User: A tyrosine sits among the helices of the site I want to bind, on the antitoxin subunit of a bacterial toxin-antitoxin system.

The target sequence: MIEKSETFLEKIHECNQHKLRLSKAKRHLEKIMPLNEKNYKNLDDISMGFIDQLIFRFSKLQDTMGDKLFSSFLVLTGEDIKKMTFIDRLNRLEELAIINKNEWITLRTYRNDIAHEYSFNQDEVVASINIIYEISDQLIVIYDLFIEYCKNKLEFMK

The starting minibinder: MTAEERVGRKVIIGSLKPLGVKFIDEDIDRMMKMYSDLSKQGVNPSNIVVKVFTEEVPKVLKRNQ

Structure prediction before any mutation:
Amino acid sequence: MIEKSETFLEKIHECNQHKLRLSKAKRHLEKIMPLNEKNYKNLDDISMGFIDQLIFRFSKLQDTMGDKLFSSFLVLTGEDIKKMTFIDRLNRLEELAIINKNEWITLRTYRNDIAHEYSFNQDEVVASINIIYEISDQLIVIYDLFIEYCKNKLEFMK
Amino acid sequence: MTAEERVGRKVIIGSLKPLGVKFIDEDIDRMMKMYSDLSKQGVNPSNIVVKVFTEEVPKVLKRNQ
Repeated sequence: MIEKSETFLEKIHECNQHKLRLSKAKRHLEKIMPLNEKNYKNLDDISMGFIDQLIFRFSKLQDTMGDKLFSSFLVLTGEDIKKMTFIDRLNRLEELAIINKNEWITLRTYRNDIAHEYSFNQDEVVASINIIYEISDQLIVIYDLFIEYCKNKLEFMK
Repeated sequence: MTAEERVGRKVIIGSLKPLGVKFIDEDIDRMMKMYSDLSKQGVNPSNIVVKVFTEEVPKVLKRNQ
């Protein structure tokens, strides 16, 4: 349906913007990564801003992919996602070779972990930032592979 | 445990719950030993957790049968 394909392309645009900002933040942070407690404590406001952008865009790219992009894809291909649980959707995406279920759940759990770490254990906050910096490459790879899959499978994207 | 390993432990436990896997402390201890070994080899943290799940979750599911 033309309306469903337009919705899907809009979600790709949203993901592309998150990926762009994520990639830019990673380039700015390259020279100071990995962090330790000493250099984290002494970060200037600009560097802290790019760390905030890293965390935010890692979270937003992942959320947009899972909540909007993959859901729109399943609807586009005829699935009734209202009857599907979170795990049902992951199983279906794995059957289609779009994701590795364990990898996706792991990325989501790191996203949730950093949201809770800001208030208490600075050494764990630093460790979580370093991990997110590294694993965001895997998130980008998952996204890029999904886009290549869609270009090969969906006529309106060829 | 290092700070990275403490974060990894939280991630492992938090990931098992959505899979509906009932686990005991000994399961987590085995998974963390593997985590620590792979971390010392320089493996990327996300790949560590995926490998731990791939190798250890089937063992837990077998026990629950």

How do they meet?

Advisor: That tyrosine is the target's Y110. The binder has 65 residues, and every target residue discussed here is numbered above that. All structures and outcomes come from computational prediction, with no binding measurements behind them.

On binder helix 1, V11 rests against T109 and Y110, while R6 and K10 form salt bridges with an acidic patch around E124. Binder helix 3 lies along a mix of polar and hydrophobic side chains, including N102, T106, I131 and I135. Each variant is compared with the baseline, the best design so far.

User: Does the S46E variant bind the target less or more avidly than the start?

Advisor: Less avidly, by prediction. The binder's S46, on helix 3, touches I135 and hydrogen-bonds to Q138. With glutamate, the binder cannot be placed reliably, so its contacts are unknown. Repulsion from the target's nearby E103 is one possible cause. Serine stays.

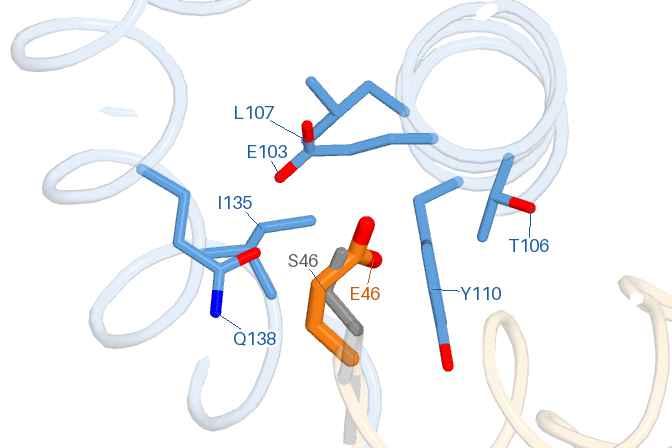
S46E, with the old side chain gray, the new one orange, and target residues including E103, I135 and Q138 blue. In every panel, a dashed line is a polar contact in that particular model; a bond that most other predictions lack is treated as absent in the text.

User: Claim: V49I and the baseline bind about equally. True or false?

Advisor: False; the variant is predicted to bind better. On helix 3, valine touches T106, while isoleucine, one carbon larger, also reaches Y110. That extra packing apparently outweighs the loss of the hydrogen bonds from binder S46 and N47 to Q138. V49I joins the baseline.

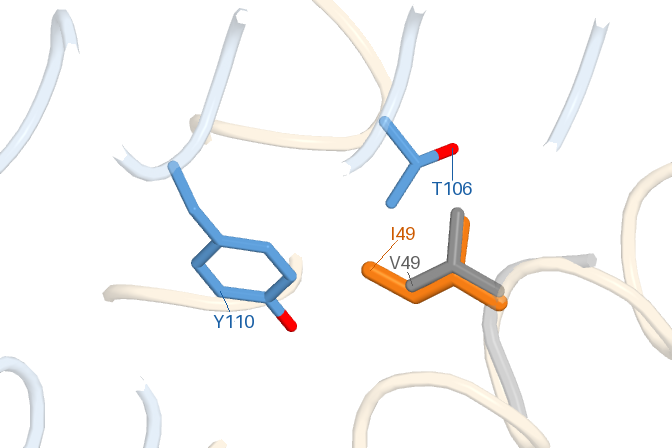
V49I beside the target's T106 and Y110.

User: Imagine a version differing from this baseline only by S46F. How would its affinity compare?

Advisor: Its predicted affinity is much higher. Where serine touches only I135, phenylalanine lies against E103, T106, L107, I135 and Q138. Elsewhere, binder V50 gains N102 and V7 loses I131. The ring probably fills a partly hydrophobic hollow that serine leaves empty. S46F is carried forward.

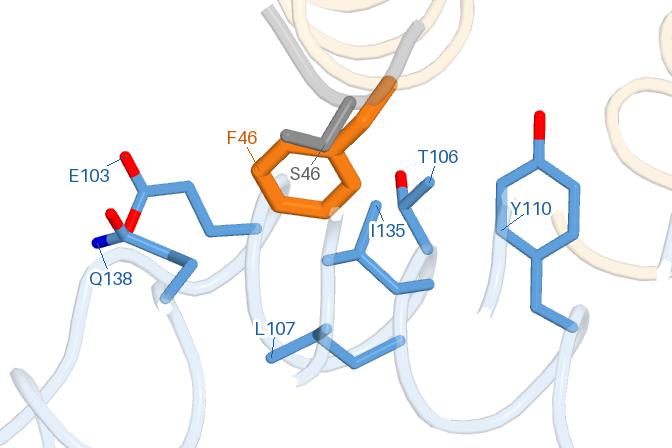
S46F among the target's E103, T106, L107, Y110, I135 and Q138.

User: Is R6M deleterious to binding?

Advisor: Yes, severely so in the prediction. R6 on helix 1 forms salt bridges with D123 and E124. Methionine still touches E124 but has no charge to pair with either, and a new contact between binder V7 and I131 seems poor compensation. Arginine stays.

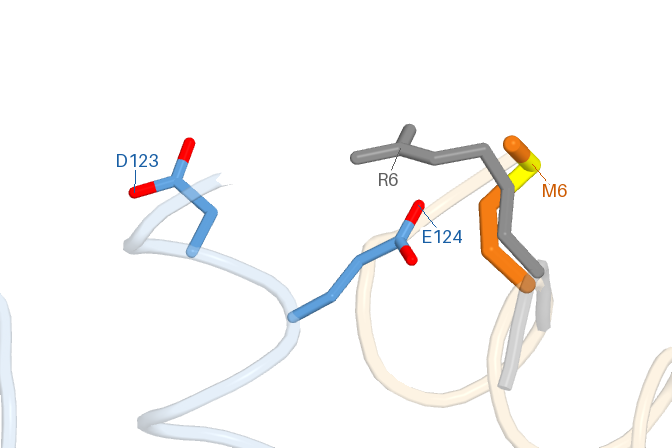
R6M next to the target's D123 and E124.

User: Before I put E4I+V7A on the order sheet, does it hurt binding?

Advisor: Yes, binding is expected to suffer greatly. On helix 1, E4 only grazes A127 and I131, and V7 rests on E124. The variant has no dependable bound arrangement. Shrinking valine may remove useful packing, but the blame cannot be assigned to either swap. Neither is kept.

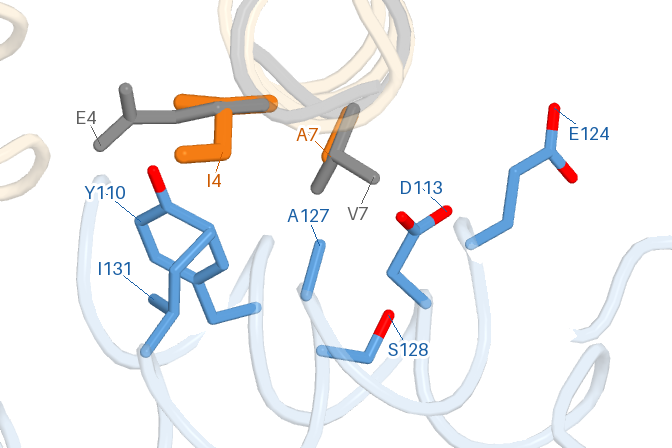
E4I+V7A with target residues including Y110, E124, A127 and I131.

User: I only have budget for variants that improve binding. Does F46M+F53Y qualify?

Advisor: It doesn't; computed binding falls sharply. Both swaps are on helix 3. Methionine keeps most of F46's neighbours but loses T106. Y53 keeps N102 and adds I105, while binder L19 loses its own contact with I105. A flexible chain may fill the hollow less well than a ring, or tyrosine may crowd L19. The baseline stands.

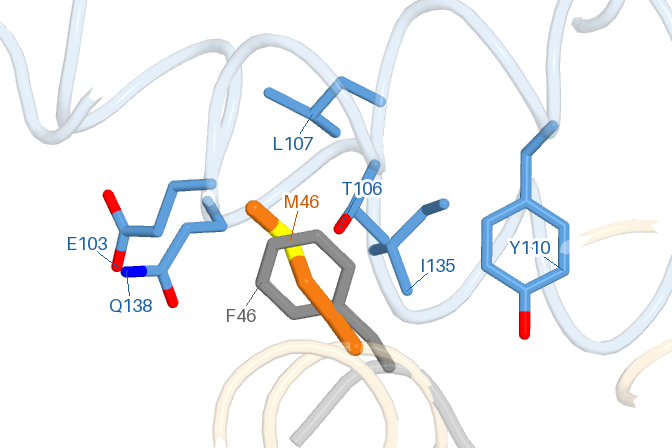
The F46M swap, with target residues including T106, L107 and I135.

User: Would A3I bind less or more avidly than the baseline?

Advisor: Far less avidly, as modelled. Alanine and isoleucine both touch D123 and E124 from the beginning of helix 1, so the contacts don't explain the drop. A bulky, branched side chain might simply fit badly beside the acidic patch. Alanine stays.

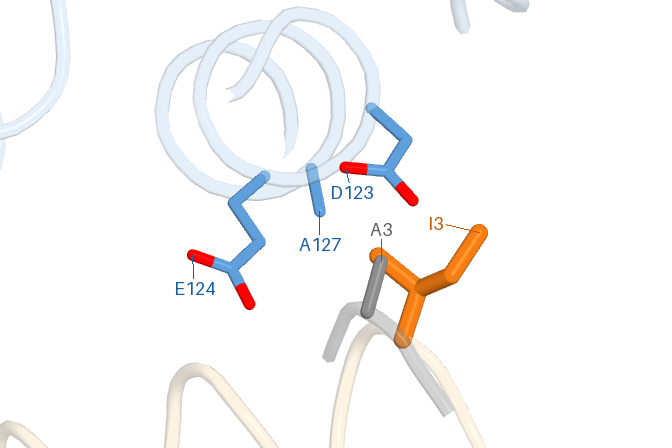
A3I near the target's D123, E124 and A127.

User: True or false: E4Y+P18Q binds about as well as the baseline?

Advisor: False; predicted binding improves. On helix 1, E4 hardly reaches the target, whereas Y4 lies against A127 and I131 and hydrogen-bonds to N130. P18 merely brushes I87, whereas Q18 touches I105 and hydrogen-bonds to R108 and T109. Removing proline may also steady the helix. Either swap could be responsible, and both enter the baseline.

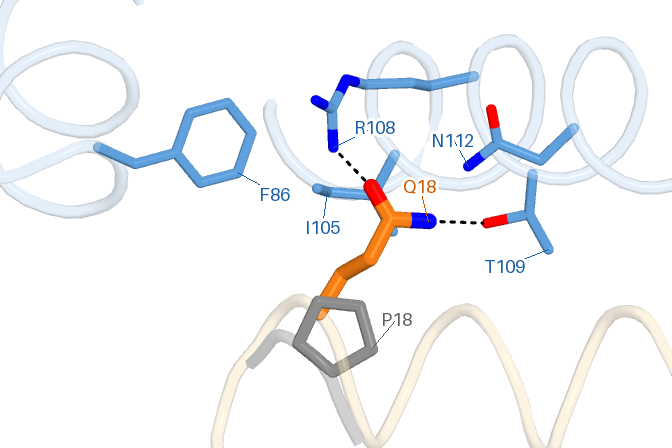
The P18Q swap, with target residues including I105, R108 and T109.

User: Suppose the only difference from that baseline is P45R+F53Y. What happens to affinity?

Advisor: It is predicted to be much lower. R45 on helix 3 keeps proline's contact with I131 and adds a salt bridge to E134. Y53 extends beyond N102 to I105 and T106 and hydrogen-bonds to T109. Binder Y4, V7 and V11 also gain contacts, but Q18 loses I105 and its bond to R108, and L19 loses K101. Tyrosine may be displacing that end of helix 1, though losing proline could matter too. Both swaps are dropped.

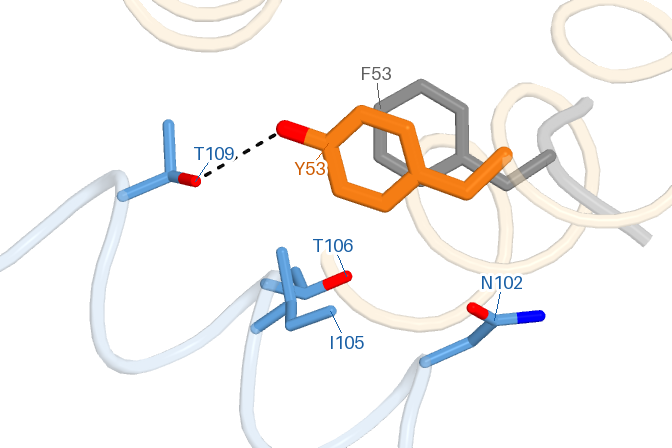
The F53Y swap beside the target's N102, I105, T106 and T109.

User: Is Y4K+F46Q harmful to binding?

Advisor: Yes, the predicted harm is large. Lysine gives up Y4's bond to N130 and only skims A127 and I131. Q46 hydrogen-bonds to T106 and the backbone of E103, while binder V50 loses N102. Burying an amide costs its interactions with water, which the new bonds may not repay, but either swap could drive the loss. Y4 and F46 remain.

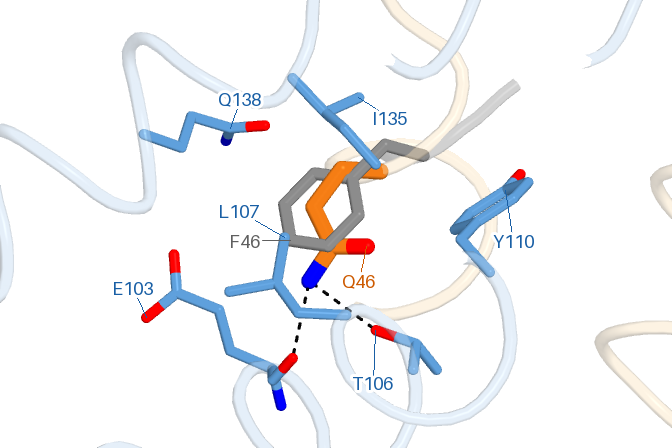
The F46Q swap amid target residues including E103, T106 and L107.

User: Before I order F46H, tell me: does it hurt?

Advisor: Yes, modelled binding suffers. Histidine still meets E103, T106, L107 and I135 but loses Q138, and binder V50 again loses N102. This single swap suggests that a ring alone is insufficient, and that phenylalanine's size and hydrophobicity matter. F46 is retained.

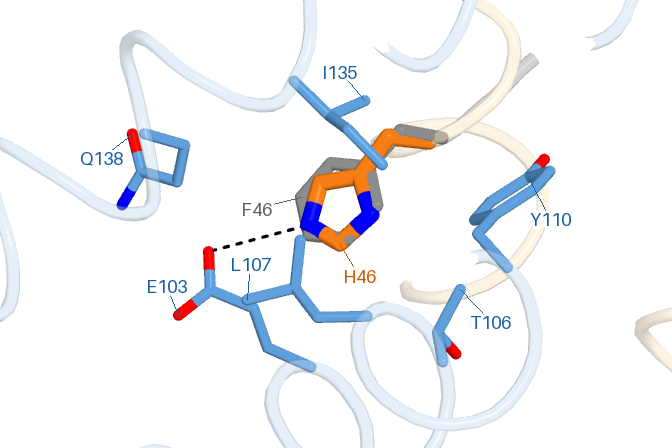
F46H with target residues including E103, L107, I135 and Q138.

User: My budget covers only improvements. Does V11E+S15W qualify?

Advisor: It doesn't; predicted binding drops steeply. On helix 1, E11 keeps valine's neighbours, T109 and Y110, but puts a charge against them. W15 trades serine's hydrogen bond to T109 for packing against I105 and T109, and binder Q18 loses I105 and its own bond to T109. Buried charge and crowding are both plausible causes. Neither swap is kept.

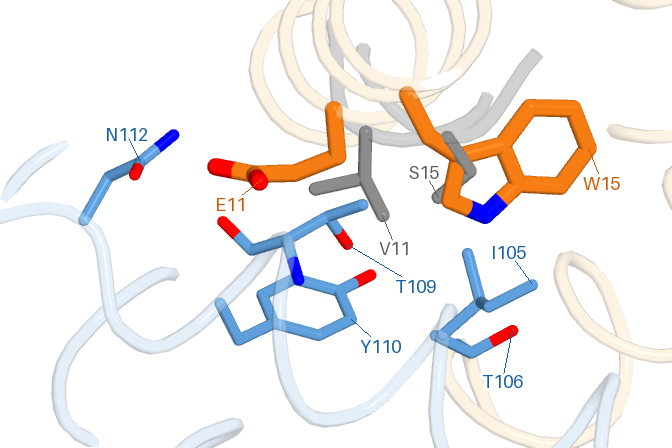
V11E+S15W with target residues including I105, T109 and Y110.

User: Does Q18Y bind less or more avidly than the baseline?

Advisor: Less avidly, by prediction. Tyrosine leans on the target's F86 and R108, giving up glutamine's contact with I105 and its hydrogen bonds to R108 and T109. Elsewhere, binder L19 loses K101 and V50 gains T106. This polar edge seems better served by an amide than a bulky ring, so Q18 stays.

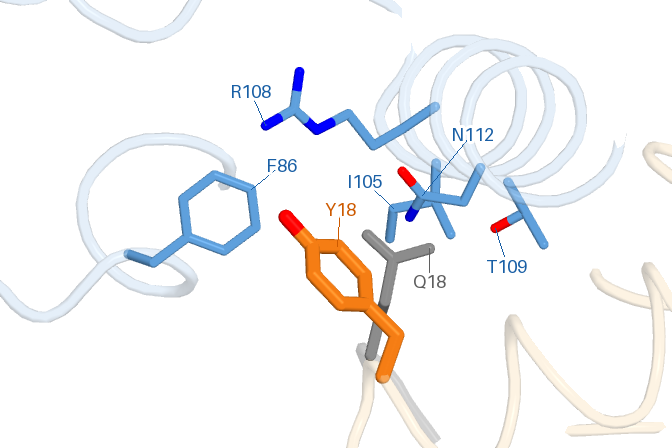
Q18Y with target residues including F86, I105, R108 and T109.

User: Claim: K10R+F53L and the baseline bind about equally. True or false?

Advisor: False; the variant is expected to bind better. On helix 1, K10 pairs with E117 and E124, whereas R10 pairs with D113 and E124. Leucine keeps F53's contact with N102, and binder V11, Q18 and V50 gain packing against D113, R108 and T106, respectively. Arginine's broad charged group may suit these acids, or the smaller leucine may let the helices settle closer. Both swaps are carried forward.

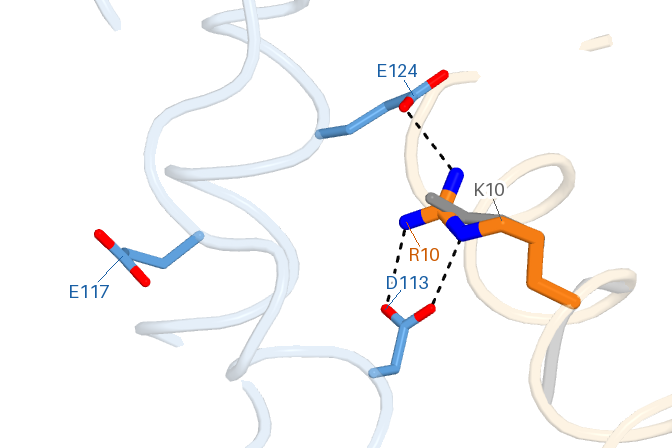
The K10R swap with the target's D113, E117 and E124.

User: Imagine adding only R10A+F46D. How would affinity compare?

Advisor: Computed affinity is far lower. R10 bridges D113 and E124, and F46 fills its hollow, now touching Y110 too. The variant yields no trustworthy placement. Presumably lost charge pairing, an acid among hydrophobic neighbours, or both are responsible. The baseline holds.

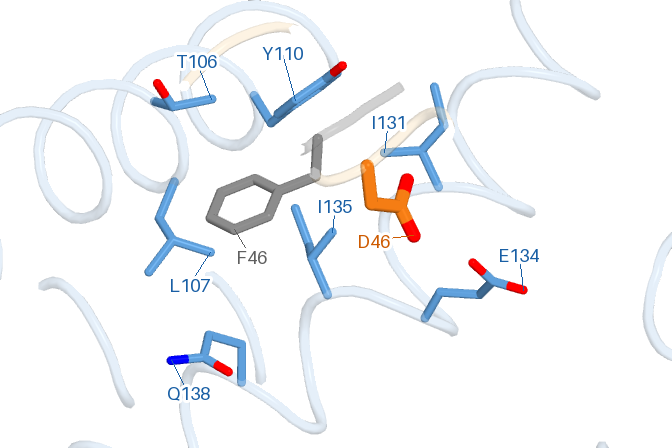
The F46D swap, laid onto the earlier design's pose, near the target's L107, Y110 and I135.

User: Is L19M+V52I deleterious?

Advisor: No, it is predicted to be neutral. L19 on helix 1 touches K101 and I105, and methionine keeps only I105. Position 52 on helix 3 makes no consistent target contact with either side chain. These conservative swaps seem tolerated together, but are not adopted.

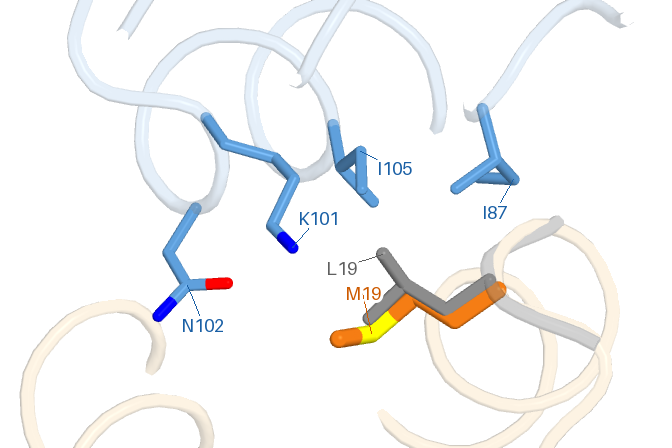
The L19M swap near the target's I87, K101, N102 and I105.

User: Before T54D goes on the order sheet, does it hurt binding?

Advisor: No, its modelled effect is essentially neutral. Threonine and aspartate both hydrogen-bond to N102 from helix 3, which probably explains the tie. T54 stays.

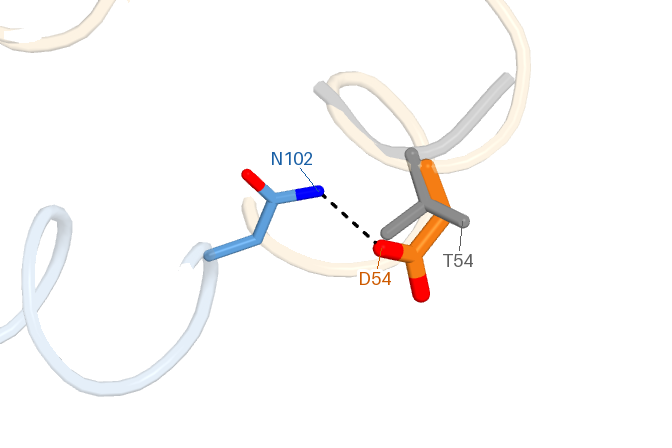
T54D beside the target's N102.

User: Which design is best overall, and what does this target want?

Advisor: The best carries E4Y+K10R+P18Q+S46F+V49I+F53L. It is predicted to bind far better than the start, with a confidently modelled interface.

Its sequence: MTAYERVGRRVIIGSLKQLGVKFIDEDIDRMMKMYSDLSKQGVNPFNIIVKVLTEEVPKVLKRNQ

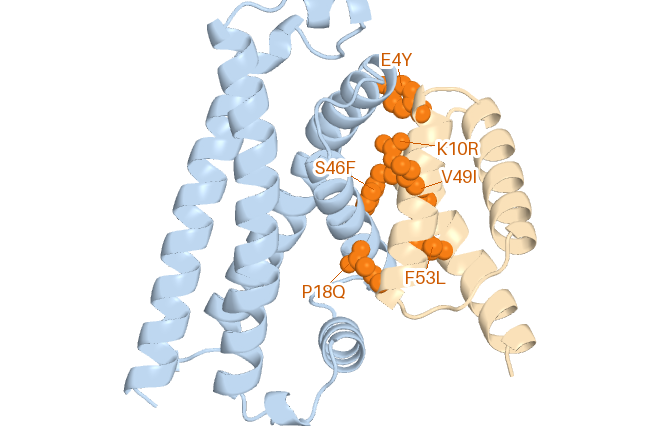
The whole final complex, with the target pale blue, the binder pale orange, and side chains that differ from the start as orange spheres.

On binder helix 3, the predictions favor phenylalanine at 46, in the hollow by L107 and I135, and isoleucine at 49, reaching Y110. On helix 1, they favor arginine at 6, facing D123 and E124, with a small alanine at 3 and a hydrogen-bonding glutamine at 18. Tyrosine at 4, arginine at 10 and leucine at 53 are favored too, though only on the evidence of paired swaps.

They disfavor polar or acidic side chains at 46, loss of charge at 6, isoleucine at 3 and tyrosine at 18. Paired swaps also argue for keeping V7, V11, S15 and P45, and for avoiding tyrosine at 53 despite its extra contacts. Overall, the predictions favor positive charge at the acidic patch, snug hydrophobic packing around Y110, and modestly sized polar side chains beside R108 and T109.